The target is a FAS1-like dehydratase domain-containing protein from Bacillaceae.

Target sequence: MELLVGLKTEEIEVTVTEEMIQTYLKAIGEISSIGEGEAPITFLMTFWQKIKIPWLQCYEGFIHGEQMFELREPICAGSSYLCSISLTKRTRKRNLEFLVHTLTISNEGKLIGKATSTLIRKIA

Starting nanobody, numbered sequentially along the chain: DVQLVESGGGSVQAGGSLRLSCAASGRSVKIFYMAWFRQAPGKEREFVVAIDTIGGSTSYADSVKGRFTISVDNAKDTVYLQMNSLKPEDTAVYYCAAVGFNFGVFQFSKYWGLGTQVTVSS

Modelled complex:
């Protein structure tokens, strides 16, 4: 598949449960008293794991550069979110290529949050 | 891969203070979460404190609340642990831990430092 800015995955629906949040918190070693039913902002990366990206099936050789998060409302247990990932920027500088992907999550048509990852690879 | 480097350990008398630091380096993984654990002689490793390096949320073990404070320098992926009112029972090897998303294997990955000794004398 040719890499063009604007490529977007299919949208998937993720229903967030208290168990999902607690499993994430346990996996990262946090025994937190955070948010009865609320997830930390880094939880957004768990949505990334659920989305198949047709043009990016192998991450070997990539360096994870900048990572940004935007969260406009809390992610809550019991809510469902529509999620997709887009290739939002592609630049080349010398022998490096920078691919910027943005995960977007929404609820009932409203933008809830974004996770933006810059992936860097060497090109010949 | 990620390398964690602890510093600031040493010996102090009870009631004293120490400041530990942990710097994360590596370009394949972005660190989202950093924590301190400790292991006293003959005991299992136990949780001390953690911080979400993005949102700044903290979590402290009950045994250190009010005495220890964690902070982060996001520009350097470095966390600090200010330890005040130290007690002999705080004597342990303190380990830095980090969690990030490793795109090389497309998973959250956990990393450990080699540890730094803290000794609190009566």

All structures and binding effects described here are predicted by computation, not measured in a lab.

## Round 1: S59A

The CDR2 replacement S59A ranks worse than the starting design, which remains the baseline. Binder Ser59 only grazes target Ser32, yet without its hydroxyl the nanobody cannot be placed reliably. So faint a contact does not explain the result.

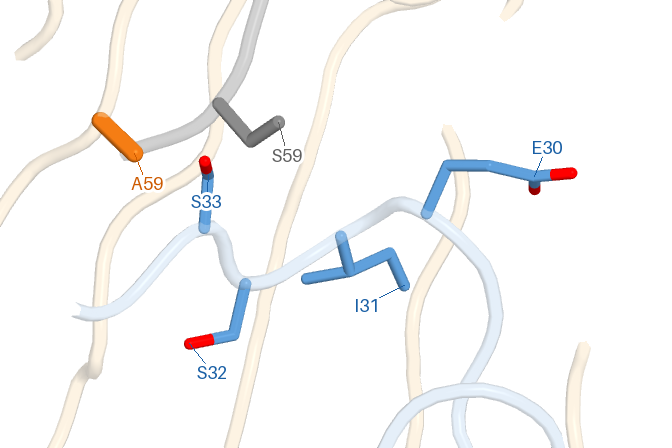
S59A, with the old side chain in gray, the new one in orange, and target Glu30, Ile31, Ser32 and Ser33 in blue. Dashes in these pictures mark polar contacts in a single prediction; the text follows the consensus of the predictions, so the two can differ.

## Round 2: F32G

With F32G in CDR1, predicted affinity is lower. Binder Phe32 rests against target Thr42, Met45, Gln67 and Phe69, while the glycine variant has no dependable pose. Removing the ring probably empties a largely hydrophobic patch and loosens the loop. Phe32 stays.

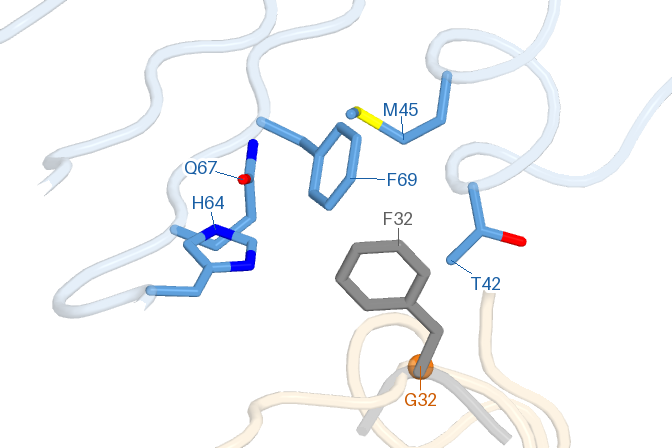
F32G laid onto the earlier pose, near target Thr42, Met45, Gln67 and Phe69.

## Round 3: Y33T, D52K and S59N

Together, Y33T, D52K and S59N rank worse and are dropped. In the baseline, binder Tyr33 lies against target Ile28, while binder Asp52 and Ser59 just brush target Ile41 and Ser32, respectively. The variant's placement is uncertain. Losing the aromatic ring may matter, but so may the charge reversal or the new asparagine.

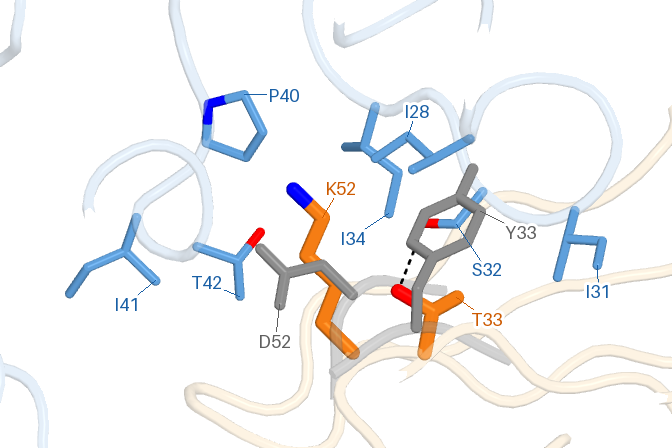
Y33T and D52K near target Ile28, Ser32, Ile41 and Thr42.

## Round 4: I54Y and F106L

The design with I54Y and F106L is predicted to bind better and becomes the baseline. In CDR2, Ile54 meets only target Phe69, whereas the larger tyrosine also reaches Thr42 and Gln67. In CDR3, Leu106 keeps target Tyr59, trading the phenylalanine's packing against Trp48 and Gln49 for a backbone hydrogen bond to Gln49. Either replacement could be responsible.

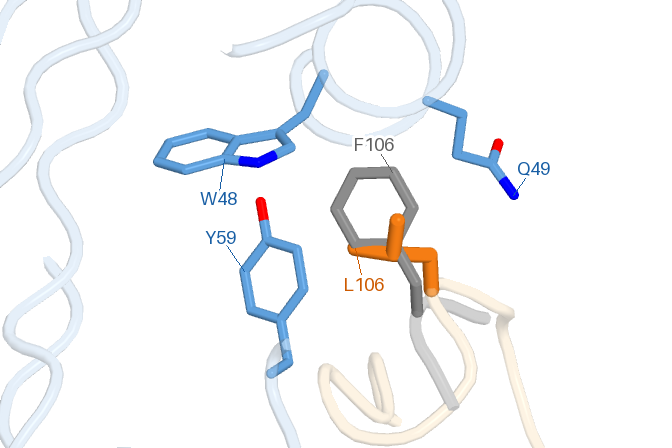
F106L beside target Trp48, Gln49 and Tyr59.

## Round 5: F32N

F32N is expected to reduce affinity, so it is discarded. The asparagine keeps target Thr42 but loses Met45 and Phe69, suggesting that a small polar amide cannot cover those nonpolar side chains. Elsewhere, binder Arg27 loses its backbone hydrogen bond with target His64, and binder Ala50 loses contact with target Ile31.

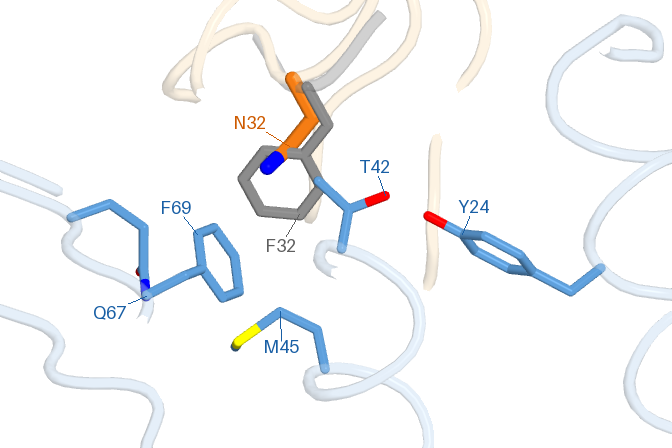
F32N among target Thr42, Met45, Gln67 and Phe69.

## Round 6: F101W

F101W in CDR3 ranks higher and joins the baseline. Binder Phe101 contacts target Met45 and Gln49, but the tryptophan here contacts only Met45. Binder Arg27 also loses target Ile63 and His64, and binder Phe108 loses target Thr46. The broader indole may cover the methionine better, though the contacts themselves do not explain the gain.

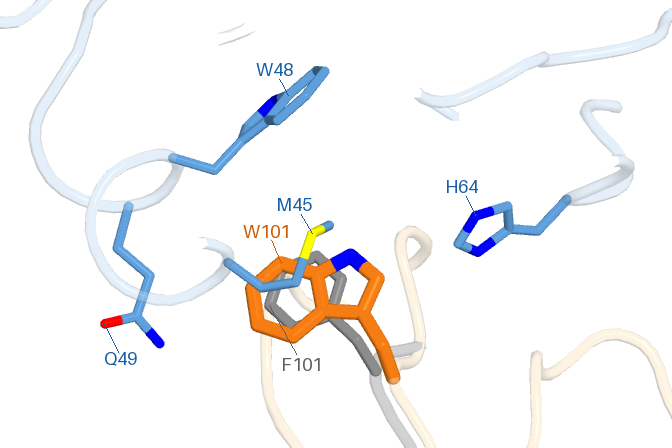
F101W with target Met45, Trp48, Gln49 and His64.

## Round 7: S28T, W101F and L106F

Combining S28T, W101F and L106F gives far lower predicted affinity, and the baseline stands. Binder position 28 loses its faint touch on target His64. Both restored phenylalanines keep their predecessors' contacts and add packing against target Gln49. Nothing here accounts for so large a drop, a reminder that extra contacts need not improve a design.

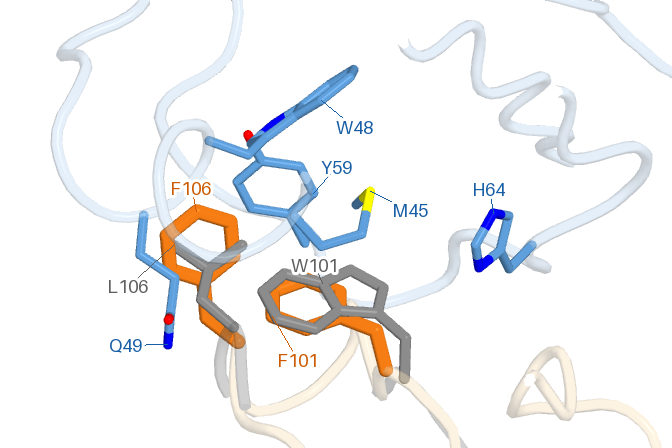
L106F and W101F near target Met45, Trp48, Gln49 and Tyr59.

## Round 8: W101I and F103S

The pair W101I and F103S ranks far worse and is rejected. Binder Trp101 lies on target Met45, while binder Phe103 nestles among target Met45, Trp48, Tyr59, His64, Ser117 and Leu119. The variant finds no convincing pose. Serine probably cannot fill that largely hydrophobic pocket, although its effect cannot be separated from losing the tryptophan.

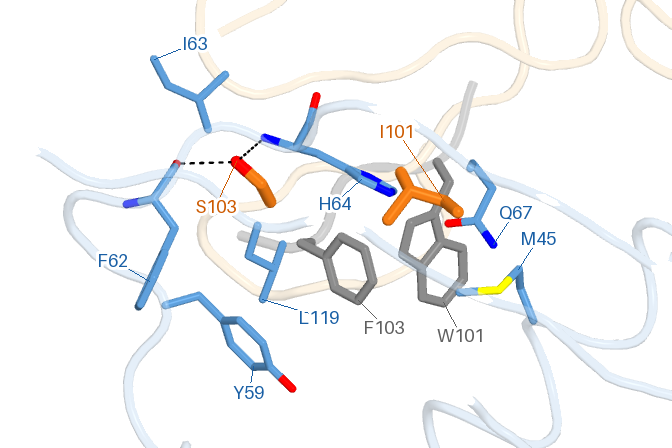
F103S and W101I with target Met45, Tyr59, His64 and Leu119.

## Round 9: S28Y and S59Y

S28Y with S59Y leaves predicted affinity about the same, and the baseline is unchanged. Both serines only skim the target. Binder Tyr28 now reaches target Phe62 and Ile63, and binder Tyr59 reaches target Ile31. This added packing may be worth little, or the two replacements may offset each other.

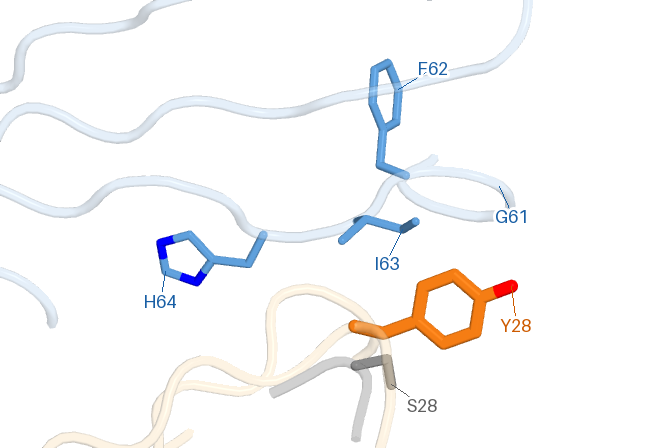
S28Y alongside target Gly61, Phe62, Ile63 and His64.

## Round 10: F108L

Predicted affinity is higher with F108L in CDR3, which is carried forward. Binder Phe108 touches target Tyr24, Ile28, Thr42 and Met45; leucine keeps only Tyr24. However, binder Arg27 regains target Ile63 and its backbone bond with His64. Binder Tyr54 also gains a hydrogen bond to the backbone of target Gln67, a residue that binder Phe32 no longer touches. The smaller side chain plausibly lets the other loops settle more favorably.

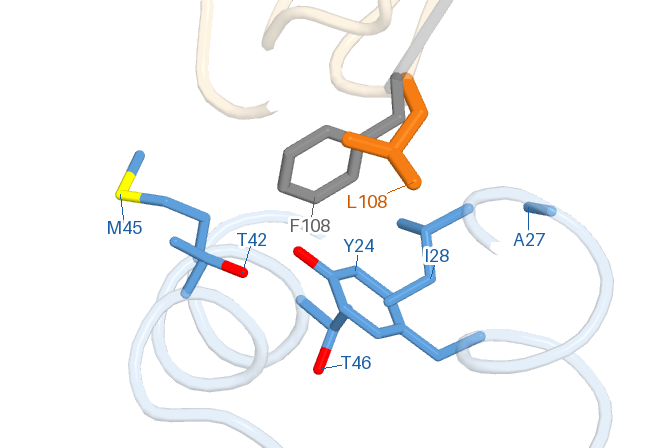
F108L facing target Tyr24, Ile28, Thr42 and Met45.

## Round 11: A35L and L108Y

A35L plus L108Y is predicted to bind far worse, so neither is kept. Binder Ala35 sits against target Ile31 and binder Leu108 against target Tyr24. With both enlarged, no trustworthy pose emerges. Crowding against the target's helical surface is a reasonable guess, from either position or both.

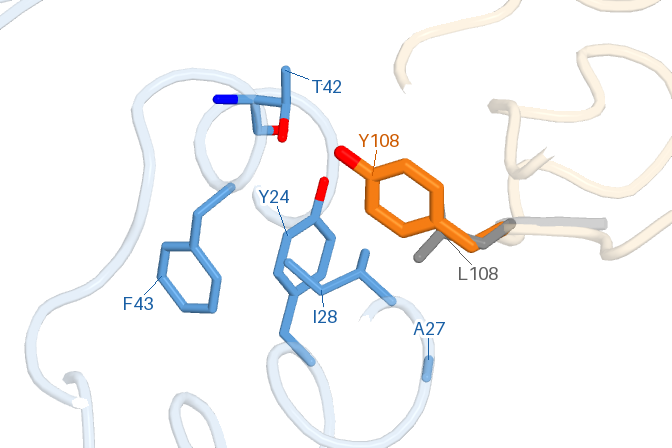
L108Y laid onto the earlier pose, near target Tyr24, Ala27, Ile28 and Thr42.

## Round 12: S28T and W101F

S28T and W101F together rank lower, leaving the baseline in place. Binder Thr28 remains marginal, brushing target Phe62 as well as His64. In this baseline, binder Trp101 spans target Met45, Thr46 and Gln49, and phenylalanine gives up Thr46. A new contact between binder Tyr33 and target Tyr24 apparently does not compensate.

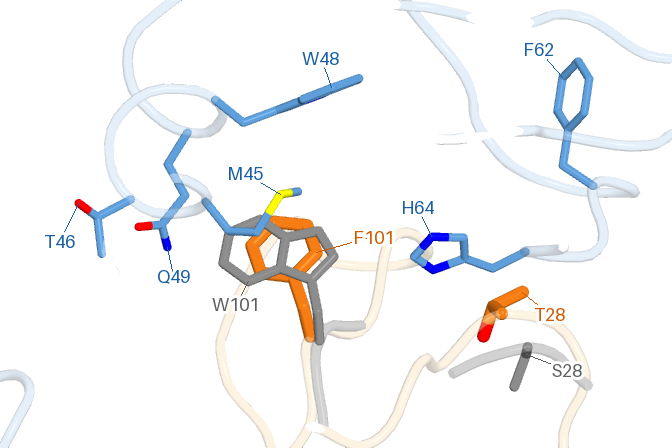
W101F and S28T with target Met45, Thr46, Gln49, Phe62 and His64.

## Round 13: W101F

On its own, W101F ranks worse, and the tryptophan stays. The smaller ring holds target Met45 but loses Thr46 and Gln49. This agrees with round 6 and suggests that, other things being equal, an indole covers this helix face better.

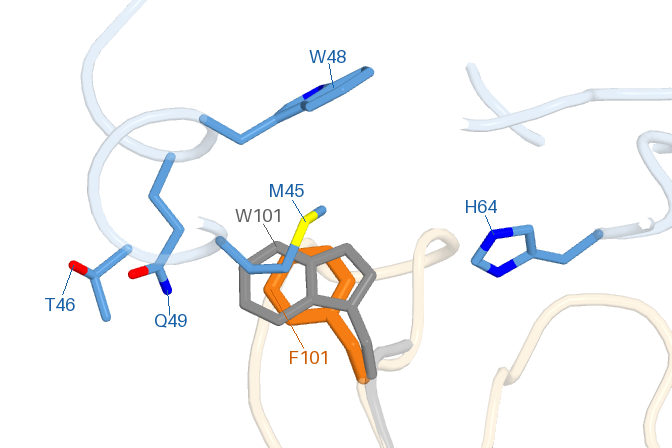
W101F beside target Met45, Thr46, Trp48 and Gln49.

## Round 14: A50N, Y54I and W101F

The combination of A50N, Y54I and W101F is expected to enhance affinity, and all three enter the baseline. Where binder Ala50 simply rests on target Ser32, asparagine hydrogen-bonds to the backbone of target Ile31 and Ser32, and to Ser33. Binder Ile54 keeps only target Phe69, giving up Thr42 and Gln67, and binder Phe101 loses target Thr46.

Elsewhere, binder Tyr33 gains target Ile34, and the nanobody framework engages target Glu30 through Phe37 packing and an Arg45 salt bridge. Binder Lys30 loses its bond to the backbone of target Gly65. An amide can both donate and accept hydrogen bonds, making Asn50 a plausible source of the gain, but it is not tested alone.

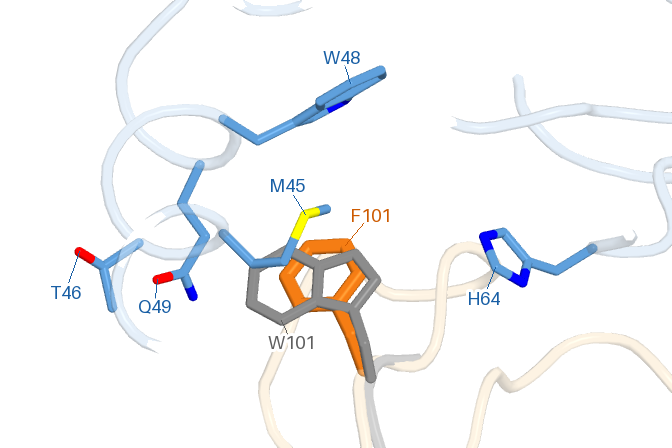
W101F near target Met45, Thr46, Gln49 and His64.

## Round 15: N50A and L108F

Applying N50A and L108F makes predicted affinity far lower, and both are rejected. Binder Ala50 has no stable contact to replace the asparagine's hydrogen bonds. Binder Phe108 adds target Met45 and Thr46, but binder Arg27 loses target Ile63 and His64, mirroring round 10. Target Gln67 also swaps binder Lys30 for Phe32. Both replacements may contribute.

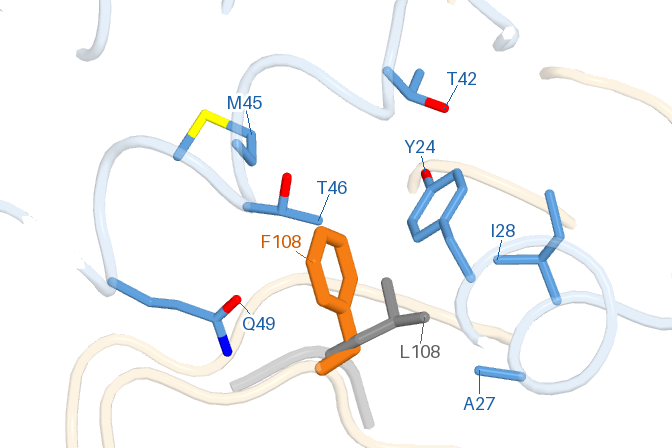
L108F with target Tyr24, Ile28, Met45 and Thr46.

## Round 16: R27G

R27G in CDR1 ranks about level with the baseline, which is retained. Binder Arg27 lies against target Ile63 and bonds backbone to backbone with His64, while glycine merely grazes target Phe62 and Ile63. Binder Phe101 also loses target Gln49. These contacts seem dispensable here, so the His64 bond alone probably does not explain rounds 10 and 15.

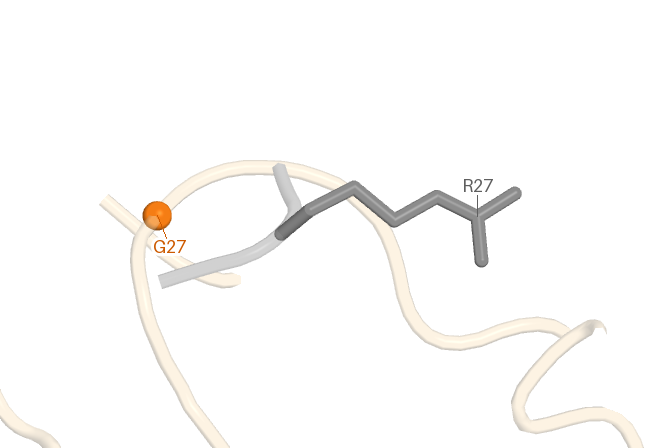
R27G with the old binder laid onto the new pose and no target residue close enough to draw.

## The resulting design

The best design comes from round 14. It carries A50N, F106L and F108L, ranks far better than the start, and has a confidently predicted interface.

Final sequence: DVQLVESGGGSVQAGGSLRLSCAASGRSVKIFYMAWFRQAPGKEREFVVNIDTIGGSTSYADSVKGRFTISVDNAKDTVYLQMNSLKPEDTAVYYCAAVGFNFGVLQLSKYWGLGTQVTVSS

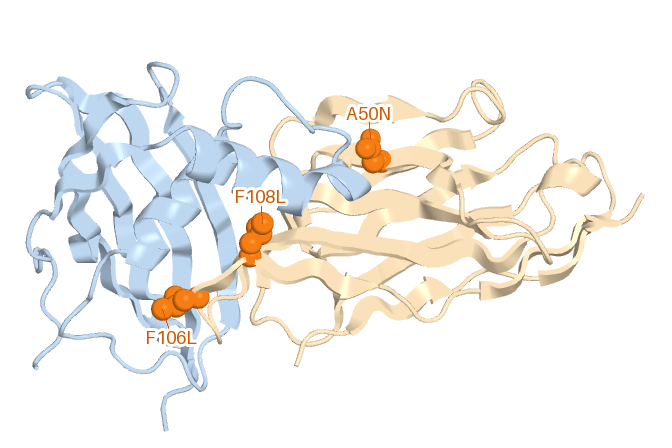
The whole final complex, with the target in pale blue, the binder in pale orange, and side chains that differ from the start as orange spheres.

## What this target wants from a binder

The predictions favor an aromatic core around target Met45. Binder Phe32 extends it toward target Phe69, and binder Phe103 fills the pocket by target Trp48, Tyr59 and Leu119. At binder position 101, tryptophan beats phenylalanine in direct comparisons, although the best design has phenylalanine and Trp101 is untested alongside Asn50.

Around that core, they favor leucine at binder position 108 against target Tyr24. With support only from combined replacements, they also favor binder Leu106 by target Tyr59, and a hydrogen-bonding Asn50 facing target Ile31 to Ser33, accompanied by a framework salt bridge to target Glu30.

They argue against small or polar residues at binder position 32 and probably 103, aromatic bulk at 108, and possibly a larger side chain at 35. Adding tyrosines at both 28 and 59 brings no predicted benefit.